# Fitting a minibinder to a Crp-type protein

The surface this binder covers is mostly helical, with aromatic and aliphatic side chains lying among threonines and a few charged residues. It belongs to an HTH crp-type domain-containing protein from a Bacteroidota bacterium.

Target sequence: MFGFNIIKRYCDQNTDLLGTLHTILYNQINGRMATTLLYIDSFKQDYPEIFQLLSRKDIANFAGTSTESAVKLLKTVEKDGLIQLIEKNISIINYEALTEISKRG

Starting minibinder, 94 residues: MSKKEREEAEREFAHEFGQFIRHMKIEIRILELGVELGAKKKYKDFLEFTEQAIKEKKKIFKEIIEEYGFDGKEYDEEMKELEEAFEKVKKAYQ

Folding the sequences together gives this model.
Amino acid sequence: MFGFNIIKRYCDQNTDLLGTLHTILYNQINGRMATTLLYIDSFKQDYPEIFQLLSRKDIANFAGTSTESAVKLLKTVEKDGLIQLIEKNISIINYEALTEISKRG
Amino acid sequence: MSKKEREEAEREFAHEFGQFIRHMKIEIRILELGVELGAKKKYKDFLEFTEQAIKEKKKIFKEIIEEYGFDGKEYDEEMKELEEAFEKVKKAYQ
Repeated sequence: MFGFNIIKRYCDQNTDLLGTLHTILYNQINGRMATTLLYIDSFKQDYPEIFQLLSRKDIANFAGTSTESAVKLLKTVEKDGLIQLIEKNISIINYEALTEISKRG
Repeated sequence: MSKKEREEAEREFAHEFGQFIRHMKIEIRILELGVELGAKKKYKDFLEFTEQAIKEKKKIFKEIIEEYGFDGKEYDEEMKELEEAFEKVKKAYQ
């Protein structure tokens, strides 16, 4: 058999691929979407209903993408634990992570 | 300033410019919601805030474009489109 070093190399390659794909997903979490969410959120103190009033089409337009793409992206970001989607409302869970992503877009 | 340094500076400027345009589109949409909800008085101070932000950034961006020698045509055109959209919502508040 190839021994431990060969098995470790294949595991390292798969770990690197998964890490690369995860990084690509975060980079493809559109920096424009992160900027959009953070900016809208900054108005919630004065306009607490703001996320409920803005449609997914509105949010997509701000981010410069299609409504379908925006919905898929929001669900991916929720799955990663960065936001929570409740009906039309959007709650930011991890501000630090979204801020880092926003620097890319 | 080298050609490489100018290109890198414009990439950073374009990012900040695009982010500003996105932010103002959000603010304009919020102002439109104020009209649609029949709540113009509640959003009047926000209208003034948005107007001032556009005026201030337009001036700053023009100064940067001139200082660094960027081709300002596309930036000016996009700023003009933003200003037109803002004036449209501003008329609804008058």

The binder's first helix makes most of the contacts, and its second adds two aromatic rings. All structures and binding outcomes here are computed, not measured. Each candidate is compared with the parent, the best design so far, and its substitutions carry forward only if it improves on that parent.

## 1. E78D

Does E78D raise affinity, lower it or leave it alone? Predicted affinity is about the same. Neither acid holds a contact with the target from this helix 3 position.

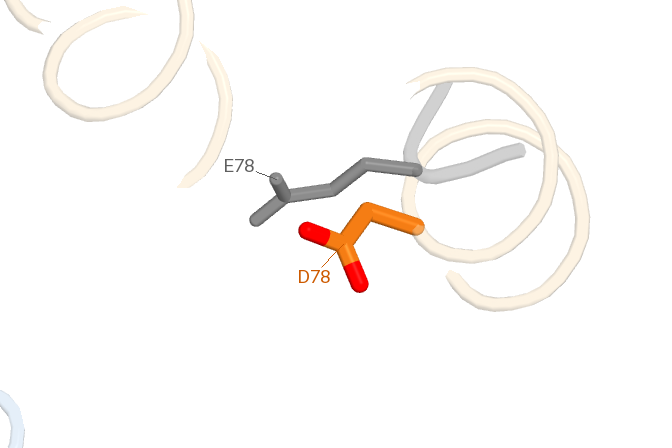
E78D, with the old side chain gray and the new one orange; target residues, blue in close-ups, are too distant to appear here. In every panel, a dashed line is a polar contact in that particular model; the text counts only contacts that most of the models share.

## 2. K42I

What happens to binding with K42I? It is predicted to decrease. The helix 2 lysine only grazes target Y47, and isoleucine makes no lasting contact, a difference too small to explain the result.

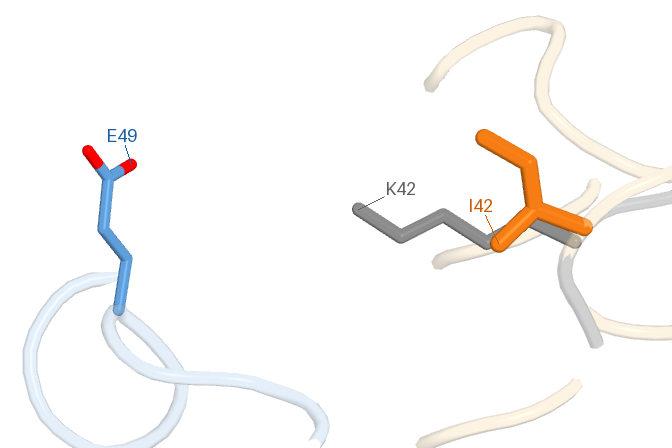
K42I beside target E49.

## 3. A14L

Does A14L make the binder less effective? No, it is predicted to bind better, and becomes the parent. Neither side chain steadily touches the target from this helix 1 site, so the contacts leave the gain unexplained.

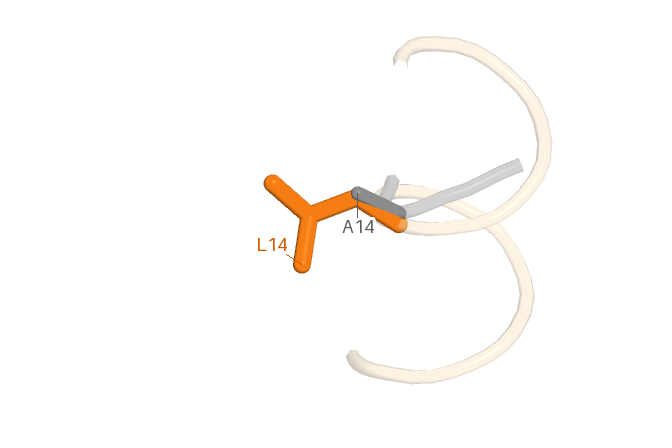
A14L, with no target residue near enough to draw.

## 4. I26W

Is I26W good, bad or neutral for affinity? The prediction is far worse. Isoleucine on helix 1 nestles among target T36, Y39, I40 and F62, whereas the tryptophan variant finds no reliable placement. Its double ring is probably too bulky for this pocket.

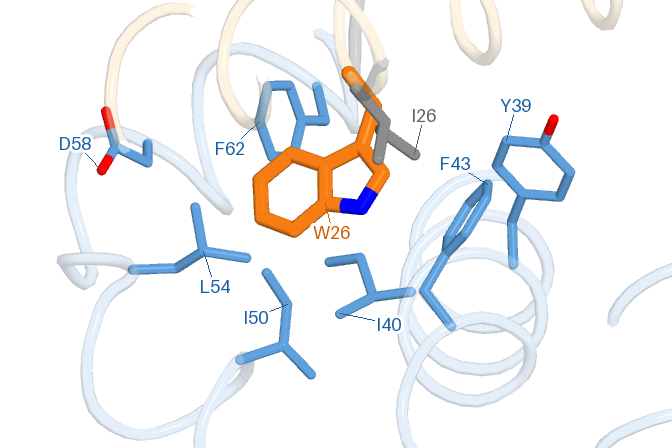
I26W overlaid on the parent's pose, near target Y39, I40, F43 and F62.

## 5. H15A+E27W+Y43H

How does binding respond to H15A+E27W+Y43H? Predicted binding falls sharply, leaving no convincing complex. In the parent, H15 rests on target G105, E27 hydrogen-bonds to target Y39, and helix 2's Y43 leans on target Y47. Disturbing any of these could be responsible.

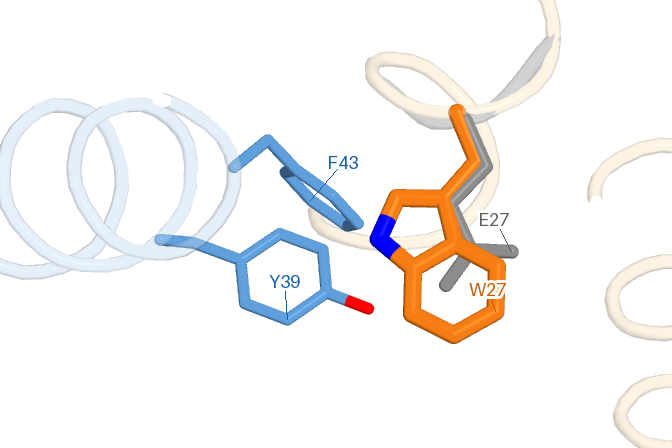
E27W overlaid on the parent's pose, beside target Y39 and F43.

## 6. I26F+R29D+F46Y

Does I26F+R29D+F46Y weaken the binder? Yes, predicted binding is much worse, and the pose becomes uncertain. Phenylalanine may crowd the pocket that binder I26 fills, aspartate replaces a salt bridge to target D58 with a like charge, and tyrosine adds a hydroxyl to the ring that meets target F43. Their effects cannot be separated.

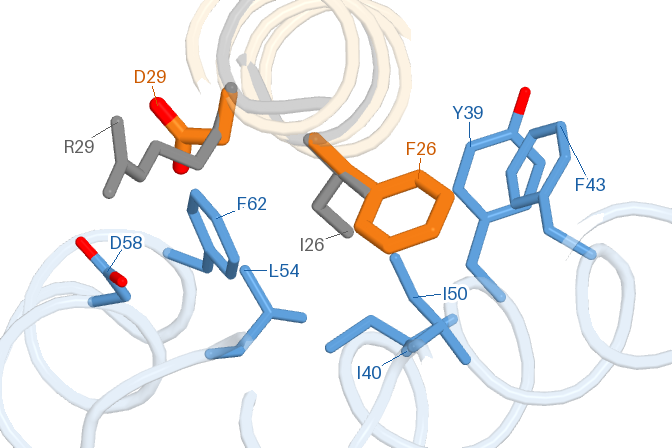
I26F and R29D overlaid on the parent's pose, near target Y39, F43, D58 and F62.

## 7. E7F+H23K+Q52K

Does E7F+H23K+Q52K enhance, reduce or preserve affinity? It enhances predicted affinity and becomes the parent. Early in helix 1, F7 lies against target Y10 and L17, where glutamate has no lasting contact. The pose shifts, and binder R6 and E10 also reach target Y10. Binder K23 keeps histidine's contact with target Y39, while K52 stays off the interface. The new hydrophobic contact is a plausible cause, though it is not tested alone.

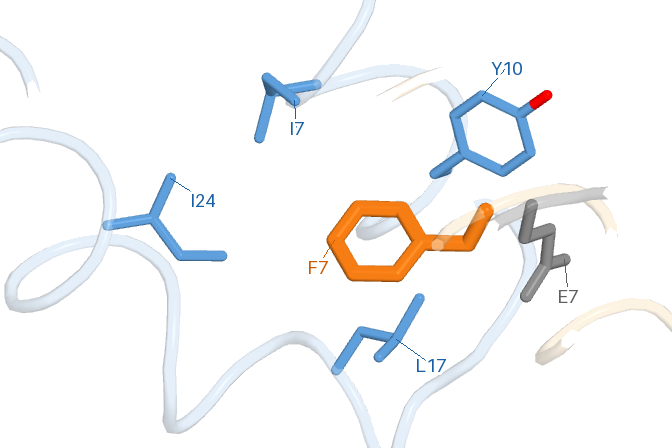
E7F with the old binder laid onto the new pose, near target I7, Y10, L17 and I24.

## 8. I21L+D71P

What does I21L+D71P do to binding? Predicted binding stays put. Helix 1's L21 gains target F2, and the loop proline gains target R9. The pose shifts and other contacts go, including binder L14 on target F2, so gains and losses may cancel.

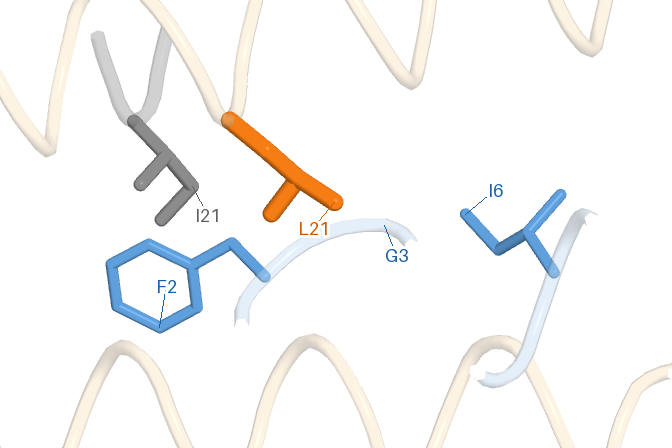
I21L near target F2, G3 and I6.

## 9. R6Q+K25L+L37K

Is the binder less effective with R6Q+K25L+L37K? Yes, it is predicted to bind less well. Along helix 1, Q6 loses arginine's hydrogen bond and packing with target Y10, L25 only brushes target F62 where lysine rests against it, and K37 brings a charge near target L53. Any could contribute.

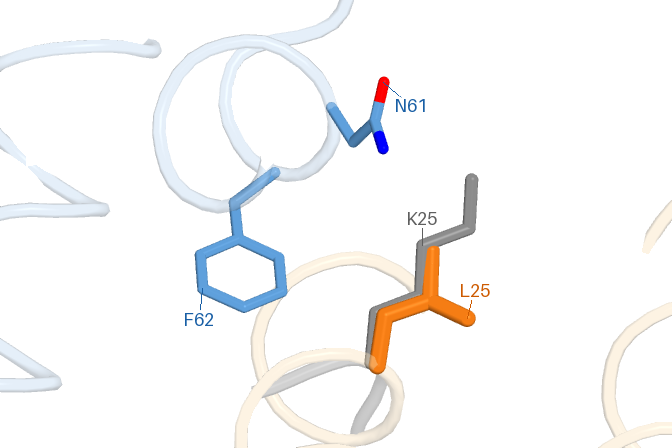
K25L beside target N61 and F62.

## 10. K25L+D71P

Does K25L+D71P help affinity, hurt it or neither? It hurts predicted affinity. Binder L25 again has little hold on target F62, P71 skims target Q13, and the pose shifts. Two weaker candidates now share K25L, which casts suspicion on it without isolating it.

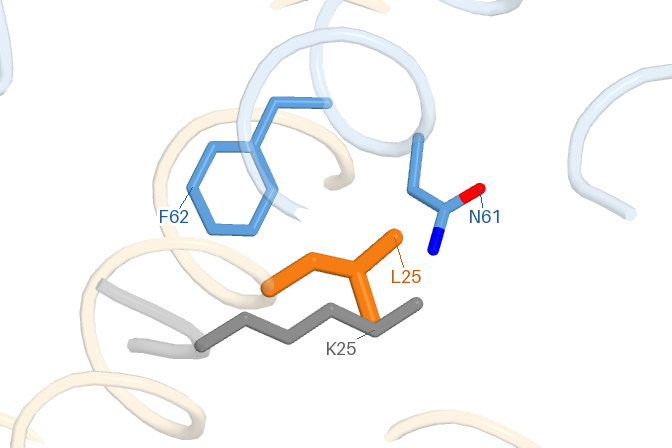
K25L with target N61 and F62.

## 11. K3S+R22V

What happens to binding with K3S+R22V? It is predicted to increase, and this candidate becomes the parent. Midway along helix 1, R22 sits close to another positive charge, target R32. Valine keeps contact with target R32 and F62 and adds T35 and T36, while binder S3 gives up only glancing contacts. Less repulsion and closer packing are likely reasons, although the two substitutions arrive together.

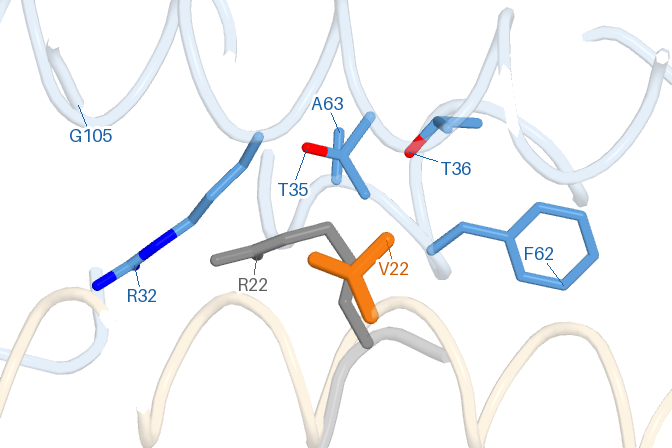
R22V among target R32, T35, T36 and F62.

## 12. I26V+R29Q+E78L

Does I26V+R29Q+E78L impair binding? Yes, according to the prediction. The smaller binder V26 no longer reaches target T36, and Q29 forfeits the salt bridge to target D58. Either loss could matter. On helix 3, leucine touches target F2 just as glutamate does.

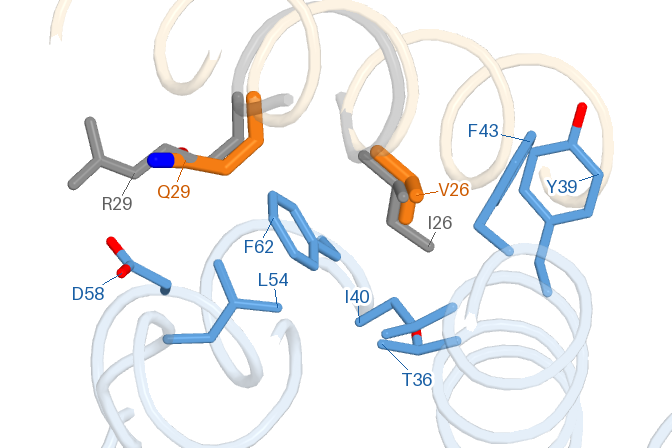
I26V and R29Q near target T36, Y39, D58 and F62.

## 13. R6I+K42H+E74N

Is R6I+K42H+E74N favorable, unfavorable or neutral? It is about neutral for predicted affinity. None of the new side chains holds the target, so binder K42's salt bridge to target E49 and binder E74's contact with target I6 disappear. These peripheral contacts seem dispensable here.

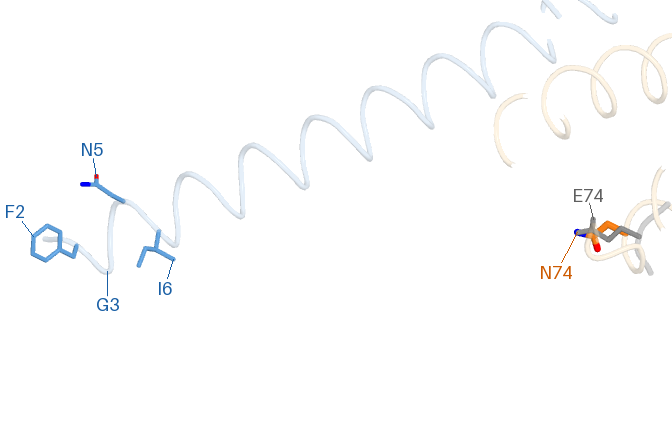
E74N near target F2, G3, N5 and I6.

## 14. E74Q

How does E74Q affect binding? Modelled binding holds level. Glutamate on helix 3 rests against target I6, while glutamine lightly brushes several of the target's first residues. The negative charge appears unnecessary.

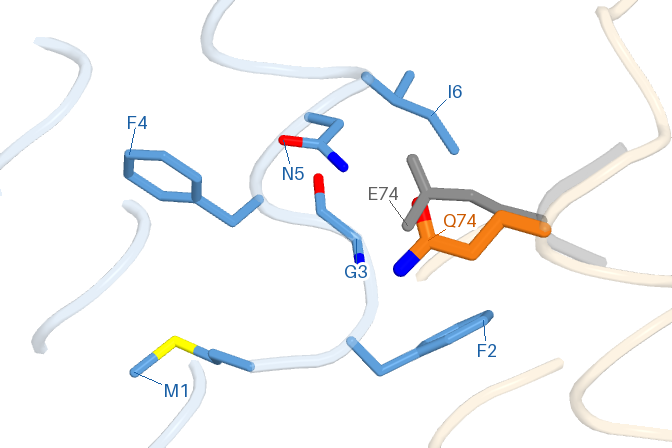
E74Q beside target M1 through I6.

## 15. K25E+R29Y+Y75L

Does K25E+R29Y+Y75L make a poorer binder? Yes, a far poorer one by prediction. Binder E25 loses lysine's hydrogen bond to the backbone of target N61, Y29 cannot form the salt bridge to target D58, and helix 3's L75 lets go of target F2 and I6. The damage may be cumulative.

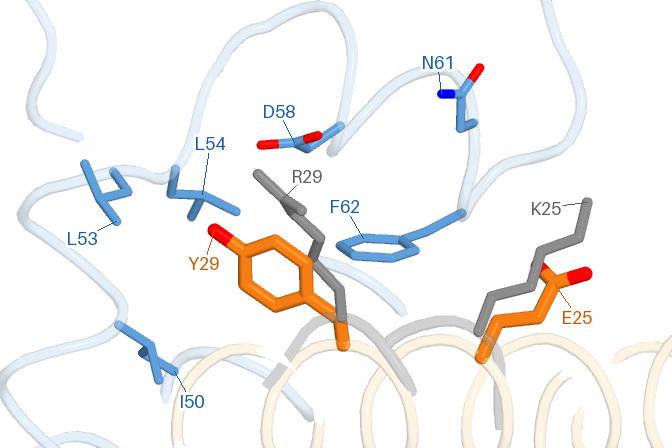
R29Y and K25E near target L54, D58, N61 and F62.

## 16. V22K+R29W

Does affinity rise, fall or hold with V22K+R29W? It is predicted to fall. Binder K22 returns a positive charge beside target R32 and loses target T35, T36 and F62. Binder W29 packs widely and hydrogen-bonds to target D58, but cannot pair charges with it. Binder H15 also loses the target's C-terminus, so no single cause stands out.

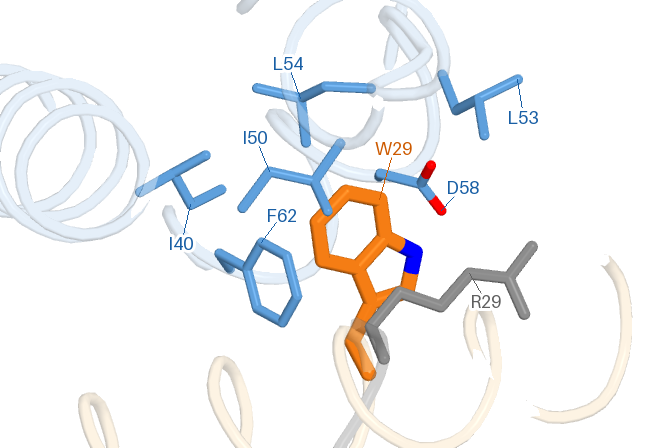
R29W among target I40, L53, L54, D58 and F62.

## 17. H15Q+Y43W

What becomes of binding with H15Q+Y43W? It is expected to stay about the same. Binder Q15 moves a hydrogen bond from the backbone of target G105 to that of K103. Binder W43 stays against target Y47, hydrogen-bonding to it instead of E49. Both seem to fill their predecessors' roles.

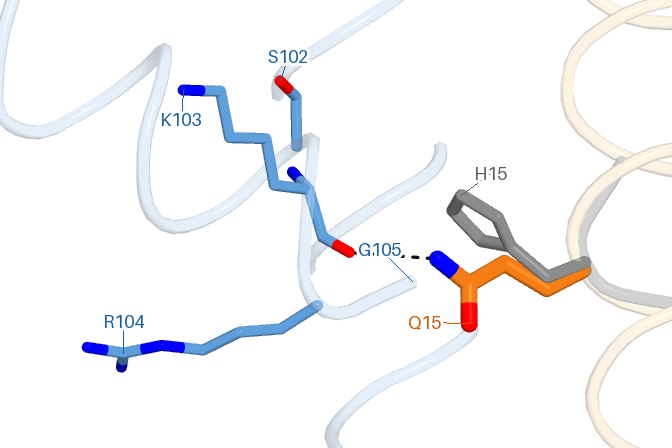
H15Q beside target S102, K103, R104 and G105.

## 18. F46L

Does F46L cost the binder any effectiveness? No, predicted binding is about equal. Leucine on helix 2 keeps target F43 but loses Y47, which binder I30 picks up. An aromatic ring does not seem essential here.

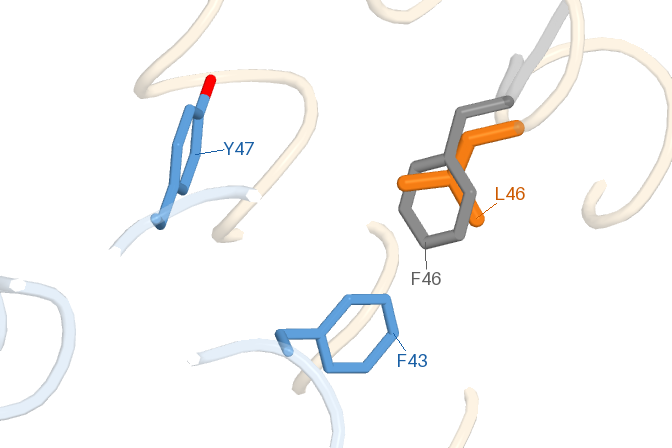
F46L beside target F43 and Y47.

## 19. F7E+L14A+V22L

Is F7E+L14A+V22L a gain, a loss or a draw? It is a loss in predicted affinity. Binder E7 gives up target Y10 and L17. In the parent, L14 now lies against target F2, G3, I6 and I7, none of which alanine holds. Binder L22 misses target T36. Reduced packing along helix 1 probably explains the drop.

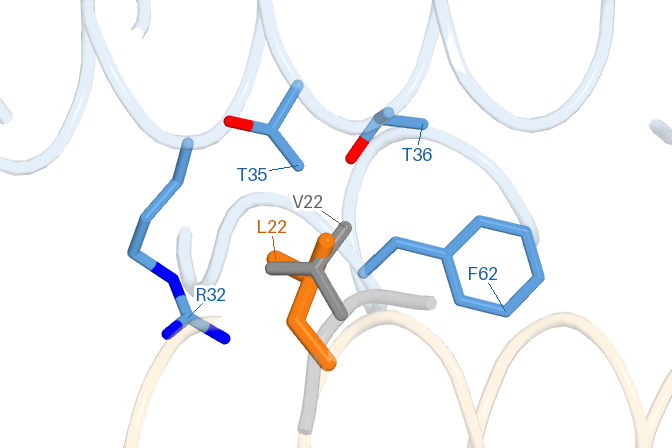
V22L among target R32, T35, T36 and F62.

## What this target wants

The best design is candidate 11, which carries K3S+E7F+A14L+R22V+H23K+Q52K. It is predicted to bind far better than the start, with a confidently modelled interface.

Final sequence: MSSKERFEAEREFLHEFGQFIVKMKIEIRILELGVELGAKKKYKDFLEFTEKAIKEKKKIFKEIIEEYGFDGKEYDEEMKELEEAFEKVKKAYQ

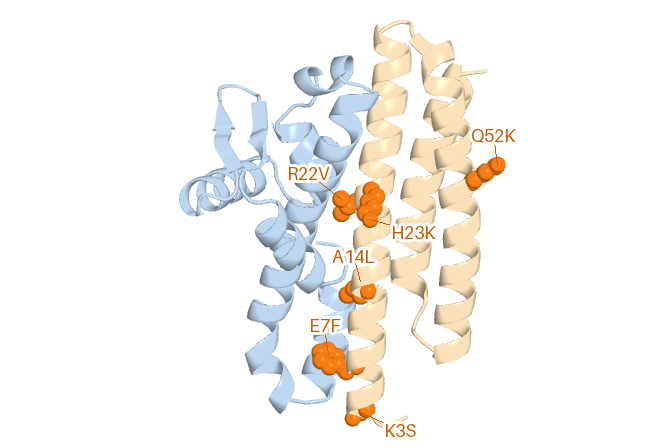
The final complex, with the target pale blue, the binder pale orange and side chains that differ from the start as orange spheres.

The predictions favor a long first helix with well-sized hydrophobic side chains. At its center, binder I26 fits among target T36, Y39, I40, F43 and F62, and the small, uncharged V22 sits beside target R32. Binder F7 and L14 extend the interface onto the target's N-terminal region. The favored polar residues are binder R29, paired with target D58, and binder K25, reaching target N61 and F62, though the evidence for positions 7, 22, 25 and 29 comes from combined substitutions.

The edges are more tolerant in the models, accepting glutamine at binder positions 15 and 74, tryptophan at 43 and leucine at 46. The predictions argue most clearly against tryptophan at 26, and also against isoleucine at 42. More tentatively, they disfavor any other size change at 26, a positive charge at 22, and removing the positive charges at 25 and 29.